A tryptophan on a helix near the N-terminus was the landmark of this site, with the binder's CDR2 gathered around its ring and a glutamate-bearing patch lying under CDR1. The target was a putative type I restriction-modification protein from Helicobacter, possibly a single domain, and the binder was a nanobody. All the structures and binding effects described here were predicted by a model, and none should be taken as an experimental result.

Target: MDKHPLKTWILQEWGTSVLKPTSKHPLKKLLQEHCPQGVEWVELGEIGEFVRGSGLTKADLHPDNPSGELVGAIHYGEIHTFYNTHTAQTKSFVSPELAKKLKPVYCGDIILTTTSEDLKGLCKAVAWLGDSQIVTGGHAAIFRHHQNPKYLAYWFHTKDFIKQKRKIAYGTKVTEVKPSDLARCIIPLPPLAIQAKIVEILDQFNALTTDLQEGIPAEIEAREKQYQHYLNTLLNFKESACQSRAL

Starting nanobody: QVQLQESGGGLVQAGGSLRLSCAASGRASILGIMGWFRQAPGKEREFVTAISLLSGSTNYADSVKGRFTISRDNAKNTAYLQMNSLKPEDTAVYYCAGANKFNPDTAENFDYWGQGTQVTVSS

Predicted complex (target, then binder):
């Protein structure tokens, strides 16, 4: 029995309720009603905590879990090559013995790469939305928060965040970031109803890009441009005048 | 950064009802969970109920299930605790609490607390 029943409730809550639309109002009306002066920009460290991963190599990964006894795992390299903004299932698994030595990832957590060969791959993010605890390893950090997980994952792919990560990235042959520097990056934090509406819209465009796997290159490129347009337009918030000095 | 202010406490007879309110101010947007704890004299602070501001999902301590209802109004940054069928053992100082970060190692991981409001249930 888990000796932290509130922890159990929180973990279960993030896995199901966050994925459903929560508002029927048009986005423009919700913004006028809830954010008449713009949106508050906050440090990531004010809404969550980064935890460094450690361990986990490609040799540790099993490609399936036929017995059901293995633990799901996300290796940082798989974030570069396989995962999109969110997932409820893992491609890879590790032994239960190894999982006990690795950092746990709970439903709602964000996993970000902290090492990459280039800036584009650095801080690439995936929201874990599965029902079970999984694990991650080194070259990744876990962001543990109480916001909309998809909203956060989408934000990490915006041009505004890319500008910030460029300033904190370091290294000569590989590019890295420190989680303590990530915690000082700022994010626009609209009310949760607005986060949900933005996610609803972005999910539709993101699904279109993944569903066109068999299209011609020009069609795929056009859908990606459309997705990037809405990603950066919907998350382009006016900064609140009363907040600018605090950030 | 976030201030929590309770209201609605008082004296009520057993079997009665009371409604508590908790208004969040300041940077209330960083909160993802609001809840209520209580502390009777000589006892440790105990969990009563919590609500996810994102989904509206709720969690109740066994001692209050079926009698207490938590709700929220996100537009007003306010959580409410409707307390029905009150018993003398519900007498306590009730604290509003808010969480902005998730720490899986503790269930009492609330960073913001109100000053408390007294609820006294007479027999």
């Amino acid at each position: 029995m888990d000796k932290h029943p509130l922890k159990t409730w929180i973990l279960q809550e993030w896995g199901t309720s966050v994925l459903k639309p929560t508002s029927k109002h048009p986005l423009k009306k919700l913004l006028q009603e809830h954010c008449p002066q713009g949106v508050e920009w906050v440090e990531l460290g004010e809404i969550g905590e980064f935890v460094r991963g450690s361990g986990l190599t490609k040799a540790d990964l099993h490609p399936d879990n036929p017995s059901g006894e293995l633990v799901g795992a996300i290796h940082y390299g798989e974030i570069h090559t396989f995962y999109n903004t969110h997932t409820a299932q893992t491609k890879s698994f590790v032994s239960p013995e190894l999982a006990k030595k690795l950092k746990p990832v709970y439903c709602g957590d964000i996993i970000l790469t902290t090492t990459s060969e280039d800036l584009k791959g650095l801080c690439k993010a995936v929201a874990w939305l599965g029902d079970s605890q999984i694990v991650t390893g080194g070259h990744a950090a876990i962001f543990r928060h109480h916001q909309n997980p998809k909203y956060l994952a989408y934000w990490f792919h915006t041009k505004d965040f890319i500008k910030q990560k460029r300033k904190i990235a370091y290294g000569t042959k590989v590019t890295e970031v420190k989680p303590s520097d990530l915690a000082r990056c700022i994010i626009p934090l609209p009310p949760l109803a607005i986060q949900a509406k933005i996610v609803e819209i972005l999910d539709q465009f993101n699904a279109l890009t993944t569903d066109l796997q068999e299209g011609i290159p020009a069609e795929i490129e056009a859908r990606e441009k459309q997705y990037q347009h809405y990603l950066n337009t919907l998350l382009n918030f006016k900064e609140s005048a009363c907040q600018s000095r605090a950030l | 950064q976030v201030q929590l202010q309770e209201s609605g406490g008082g004296l009520v007879q057993a079997g009665g009802s009371l409604r508590l309110s908790c208004a969040a101010s300041g940077r209330a947007s960083i909160l993802g969970i609001m809840g209520w704890f209580r502390q009777a004299p000589g006892k440790e602070r105990e969990f009563v109920t919590a609500i996810s501001l994102l989904s509206g999902s709720t969690n109740y301590a066994d001692s209050v299930k079926g009698r207490f209802t938590i709700s929220r109004d996100n537009a007003k940054n306010t959580a409410y605790l409707q307390m029905n069928s009150l018993k003398p053992e519900d007498t306590a100082v009730y604290y509003c609490a808010g969480a902005n970060k998730f720490n899986p190692d503790t269930a009492e991981n609330f960073d913001y607390w109100g000053q408390g409001t007294q609820v006294t249930v007479s027999s």

Numbering is sequential along each chain, rather than by an antibody scheme. The tryptophan was target W9, and the starting nanobody served as the initial working design.

Once R27N+N59K was introduced, the predicted interaction weakened sharply. R27, in CDR1, had formed salt bridges with target E40 and E46 and hydrogen-bonded to the backbone of W41, while N59, in CDR2, had rested against target W9. The mutant had no reliable pose. Asparagine lacks arginine's charge and reach, a plausible cause, but the two changes could not be separated.

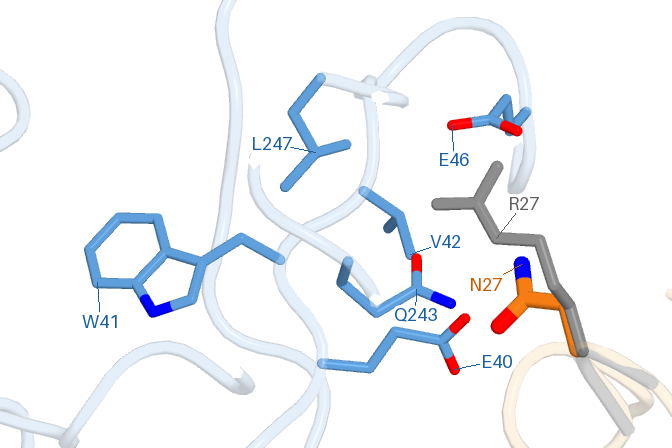
R27N laid onto the earlier pose near target E40, W41 and E46, with the old side chain gray, the new one orange and target residues blue. Each close-up shows one of several predicted models, with close polar atoms joined by dashes; some don't hold up in repeat predictions, and the text doesn't count them.

In the N100K mutant, predicted recognition was far poorer than in the working design. This CDR3 asparagine had hydrogen-bonded to the backbone of target E46, and with lysine the binder could not be placed confidently. A positive charge near a glutamate sounds attractive, but the backbone contact probably needed a short polar side chain.

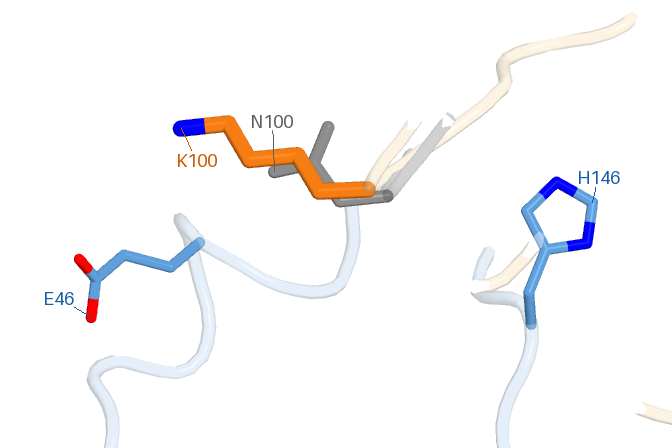
N100K beside target E46 and H146.

Following S29G+D105L, the modelled complex was much less stable. S29, in CDR1, gave up its hydrogen bond to target E40, and the glycine only grazed Q147 and L189. Position 105, in CDR3, made no lasting contact as either residue. Binder F102 gained a backbone hydrogen bond to target H146, but R27 lost its bond to target W41, and I33 came away from target W9 and I10. Either change might have shifted the loops.

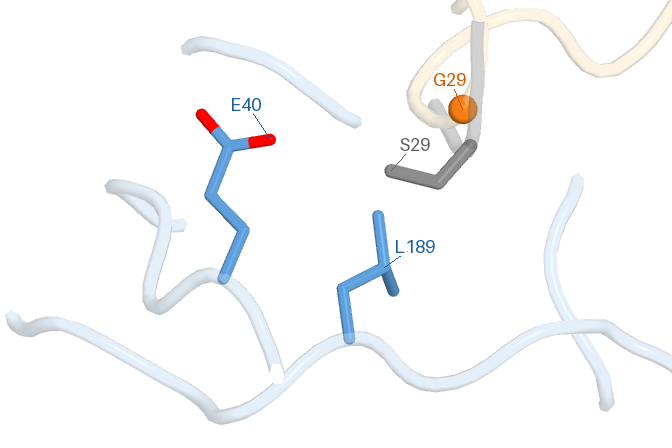
S29G near target E40 and L189.

In terms of predicted binding, F102Q was a large step backward. This CDR3 phenylalanine had sat among target I10, L11, Y106, R144, H145 and H146, and glutamine left no convincing pose. A flexible polar amide was presumably a poor substitute for a flat ring lying against aliphatic and aromatic surfaces.

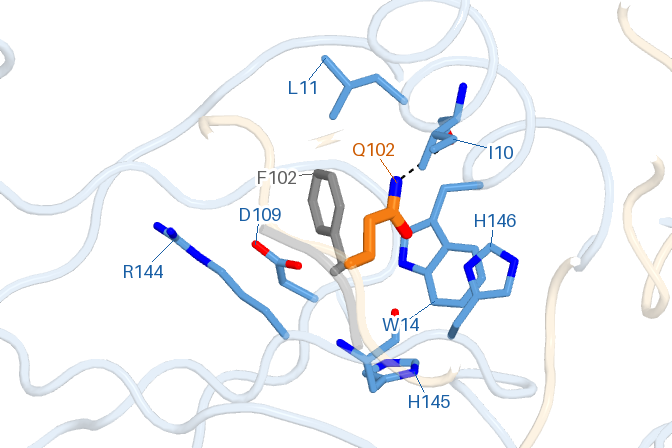
F102Q amid target I10, L11, R144, H145 and H146.

Once A107P was introduced, the predicted interaction strengthened, and this mutant became the working design. The CDR3 alanine had touched target H4, and proline reached K7 as well. Its ring added nonpolar surface and may have stiffened the loop against the helix. The gain came even though binder L54, S55 and K101 lost their packing against target V18, S17 and E46, respectively.

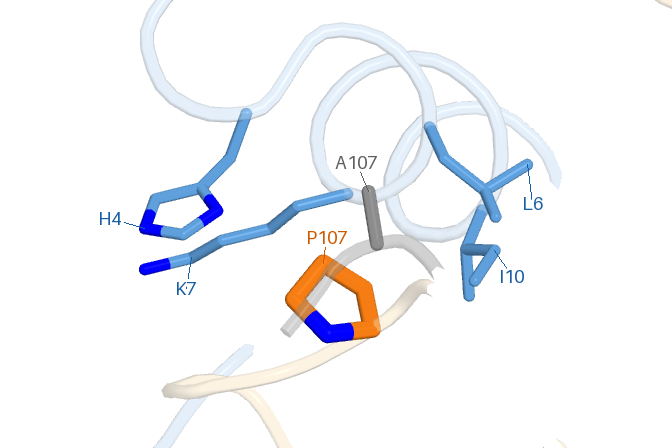
A107P beside target H4, L6, K7 and I10.

In the R27K+P104T mutant, predicted recognition was far poorer. Lysine kept the salt bridge to target E46 but lost the one to E40, along with the contact to V42. In CDR3, P104 had leaned on target Y106 and R144, whereas threonine only brushed K7 and R144. Binder S29 also lost its bond to target E40. Arginine's broad guanidinium may have served the acidic patch better, though the threonine could have contributed to the loss.

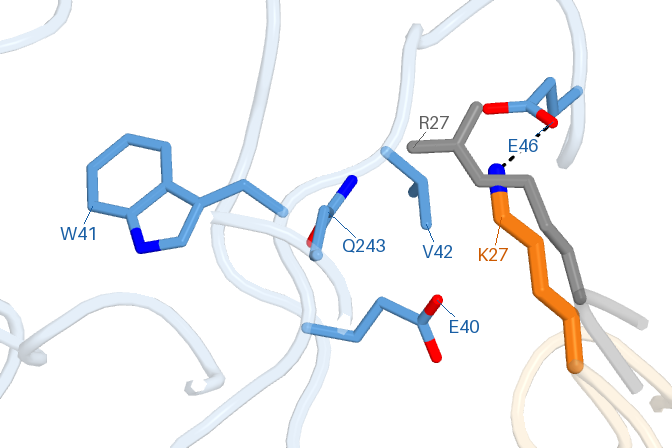
R27K near target E40, V42 and E46.

Following P107Q, the modelled complex was less stable. Glutamine held no lasting contact where proline had met target H4 and K7, and binder K101's renewed packing on target E46 did not compensate. With alanine also inferior, proline's compact, rigid ring seemed to be what suited this position.

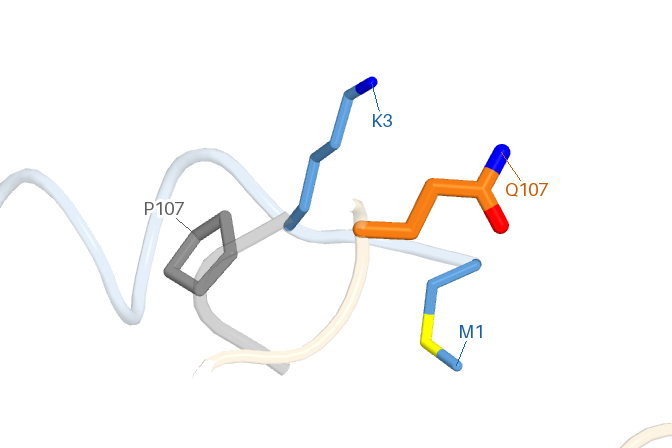
P107Q near target M1 and K3, with the old binder laid onto the new pose.

For predicted binding, R27N+L53V was a major setback. It removed the arginine's salt bridges to target E40 and E46 and shortened a CDR2 leucine that had scarcely reached target L192. No reliable pose emerged. Every mutant lacking R27 had now fared badly, which pointed to the arginine, although it was never changed alone.

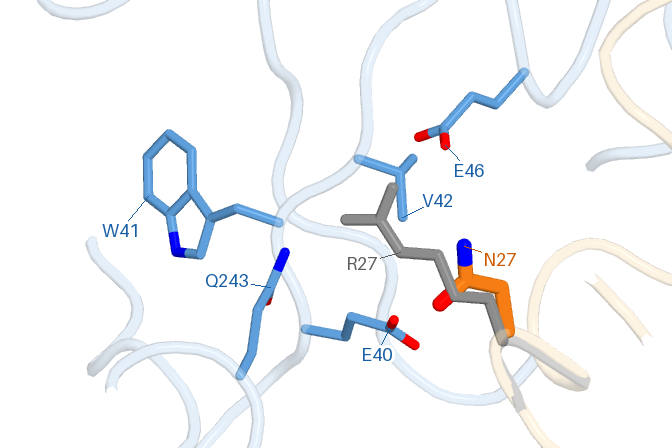
R27N laid onto the earlier pose beside target E40, V42 and E46.

With I30S+P107F introduced, the predicted interaction weakened greatly. I30, in CDR1, had nestled against target I47 and L189 while its backbone bonded to Q147, and P107 had met target H4 and K7. The mutant could not be positioned with confidence. Serine would offer that hydrophobic patch little, and phenylalanine would trade proline's constraint for bulk, so either could have been responsible.

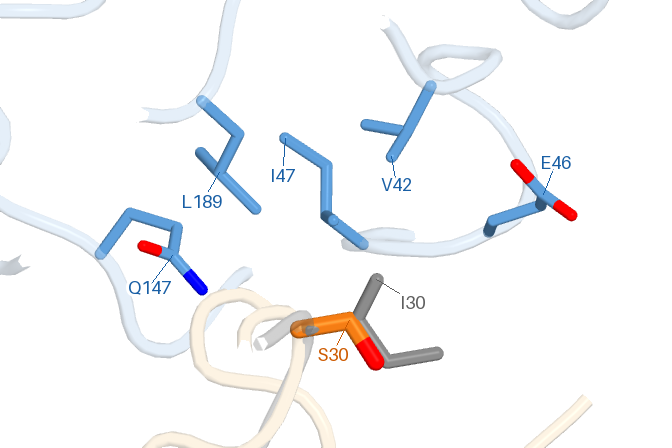
I30S laid onto the earlier pose near target I47, Q147 and L189.

In the L53G+L54V mutant, predicted recognition improved, and both CDR2 changes joined P107 in the working design. Glycine, like leucine, only skimmed target L192. Valine kept the contacts with target W14 and L192 and added Q147 and N148. Elsewhere, binder S29 exchanged its bond to target E40 for a backbone bond to Q147 and packing on L189. Framework N74 reached target L192, while binder S52 lost its packing on target E13. The smaller side chains may have let this side of the nanobody settle closer.

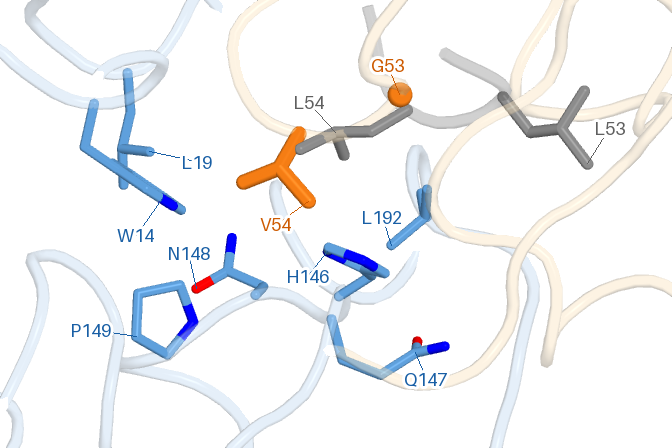
L53G+L54V beside target W14, Q147, N148 and L192.

Following A99Y, the modelled complex was far less stable. This CDR3 alanine had made only glancing contact with target H146, and tyrosine left no dependable pose. What looked like spare room was probably too tight for an aromatic ring.

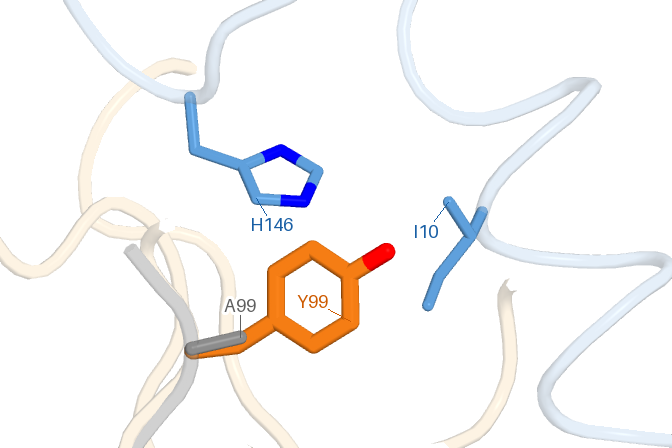
A99Y laid onto the earlier pose near target I10 and H146.

In terms of predicted binding, G53L was a large step backward. The restored leucine still hardly touched target L192, but binder S29 lost its contacts with target Q147 and L189, and N74 left target L192. This isolated the glycine as important, at least alongside V54. Its value seemed indirect, lying in the space or backbone freedom that let other residues engage.

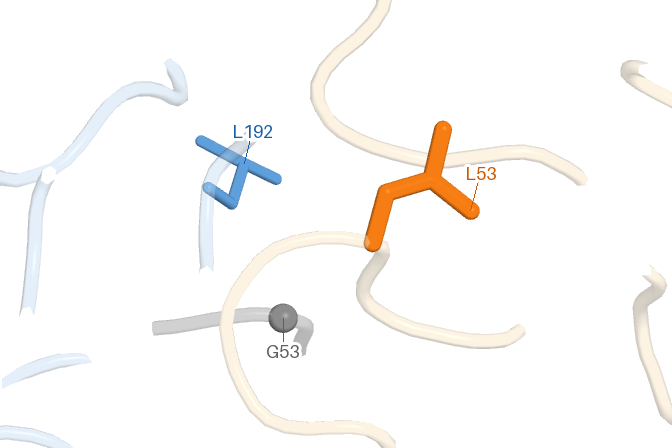
G53L beside target L192.

Once P104K was introduced, the predicted interaction persisted essentially unaltered, and the working design kept its proline. Lysine abandoned target Y106 and R144 and only brushed E49. Binder K101 shifted its packing from target E46 to I47, T58 lost its backbone bond to target W9, and framework K76 left target H34. The contacts did not explain why this cost so little, but proline appeared not to be essential here.

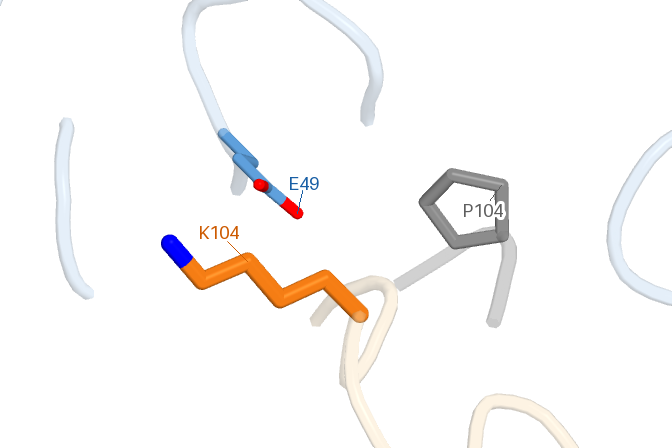
P104K near target E49, with the old binder laid onto the new pose.

In the K101R mutant, predicted recognition was far poorer. The CDR3 lysine had hydrogen-bonded to the backbone of target G45, lain along E46 and G48, and bonded to H146 through its own backbone. Arginine sustained none of this. Since the charge was conserved, the fit probably depended on lysine's slimmer tip.

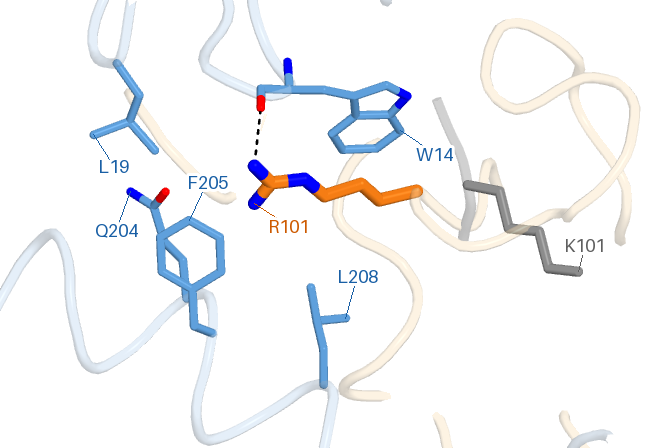
K101R near target W14, L19, Q204 and F205, with the old binder laid onto the new pose.

Following A99L+F102W, the modelled complex was much less stable. Leucine gained packing on target I10, but tryptophan only grazed I10 and H146, leaving the pocket phenylalanine had filled. Binder S52 regained packing on target E13, while K101 and T58 lost their backbone bonds to target H146 and W9, and K76 left target H34. The added bulk may have crowded CDR3 out, though neither change was tested alone.

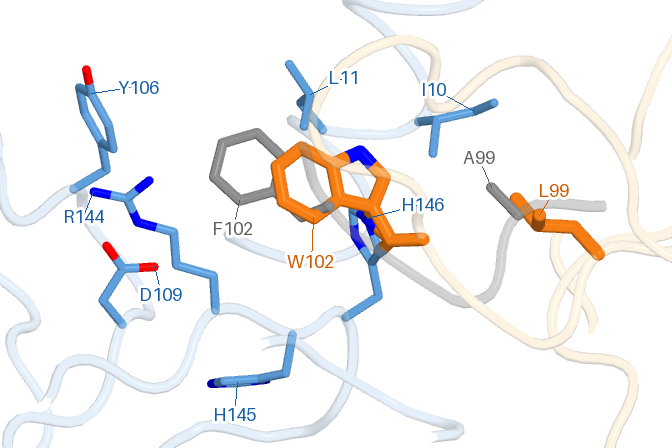
A99L+F102W near target I10, L11, Y106, R144 and H146.

The best design overall carried L53G+L54V+A107P. It was predicted to bind far better than the starting nanobody, with moderate confidence in the modelled interface.

Best design: QVQLQESGGGLVQAGGSLRLSCAASGRASILGIMGWFRQAPGKEREFVTAISGVSGSTNYADSVKGRFTISRDNAKNTAYLQMNSLKPEDTAVYYCAGANKFNPDTPENFDYWGQGTQVTVSS

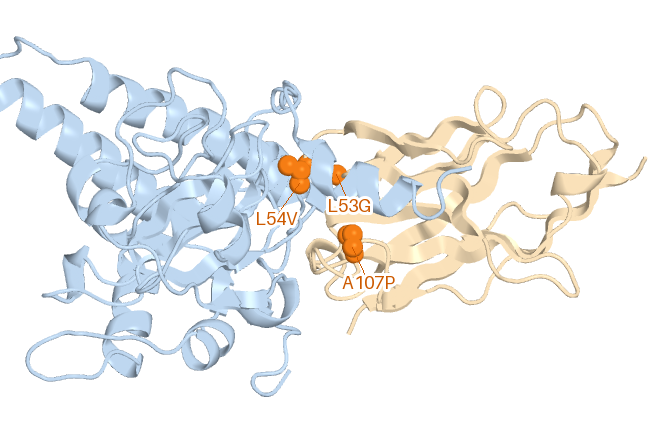
The whole final complex, with the target pale blue, the binder pale orange and side chains differing from the start shown as orange spheres.

For this target, the predictions favored a CDR3 with phenylalanine at 102 in the pocket between target I10, L11 and H146, and with asparagine at 100 and lysine at 101 bonding to the backbone of target E46 and G45. Proline was preferred at 107, against the helix bearing target K7, as was a small residue at 99. In CDR2 they favored glycine at 53, paired with valine at 54 against target W14 and L192. The binder's S52, S55 and S57, hydrogen-bonding to target E13 or W9, were retained but never tested. Less certainly, because they were changed only in pairs, CDR1 seemed to need arginine at 27 for the acidic patch and a hydrophobic residue at 30 for target I47 and L189. The changes to avoid were bulk at 53 or 99, glutamine at 102 or 107, lysine at 100, and even the conservative swap to arginine at 101.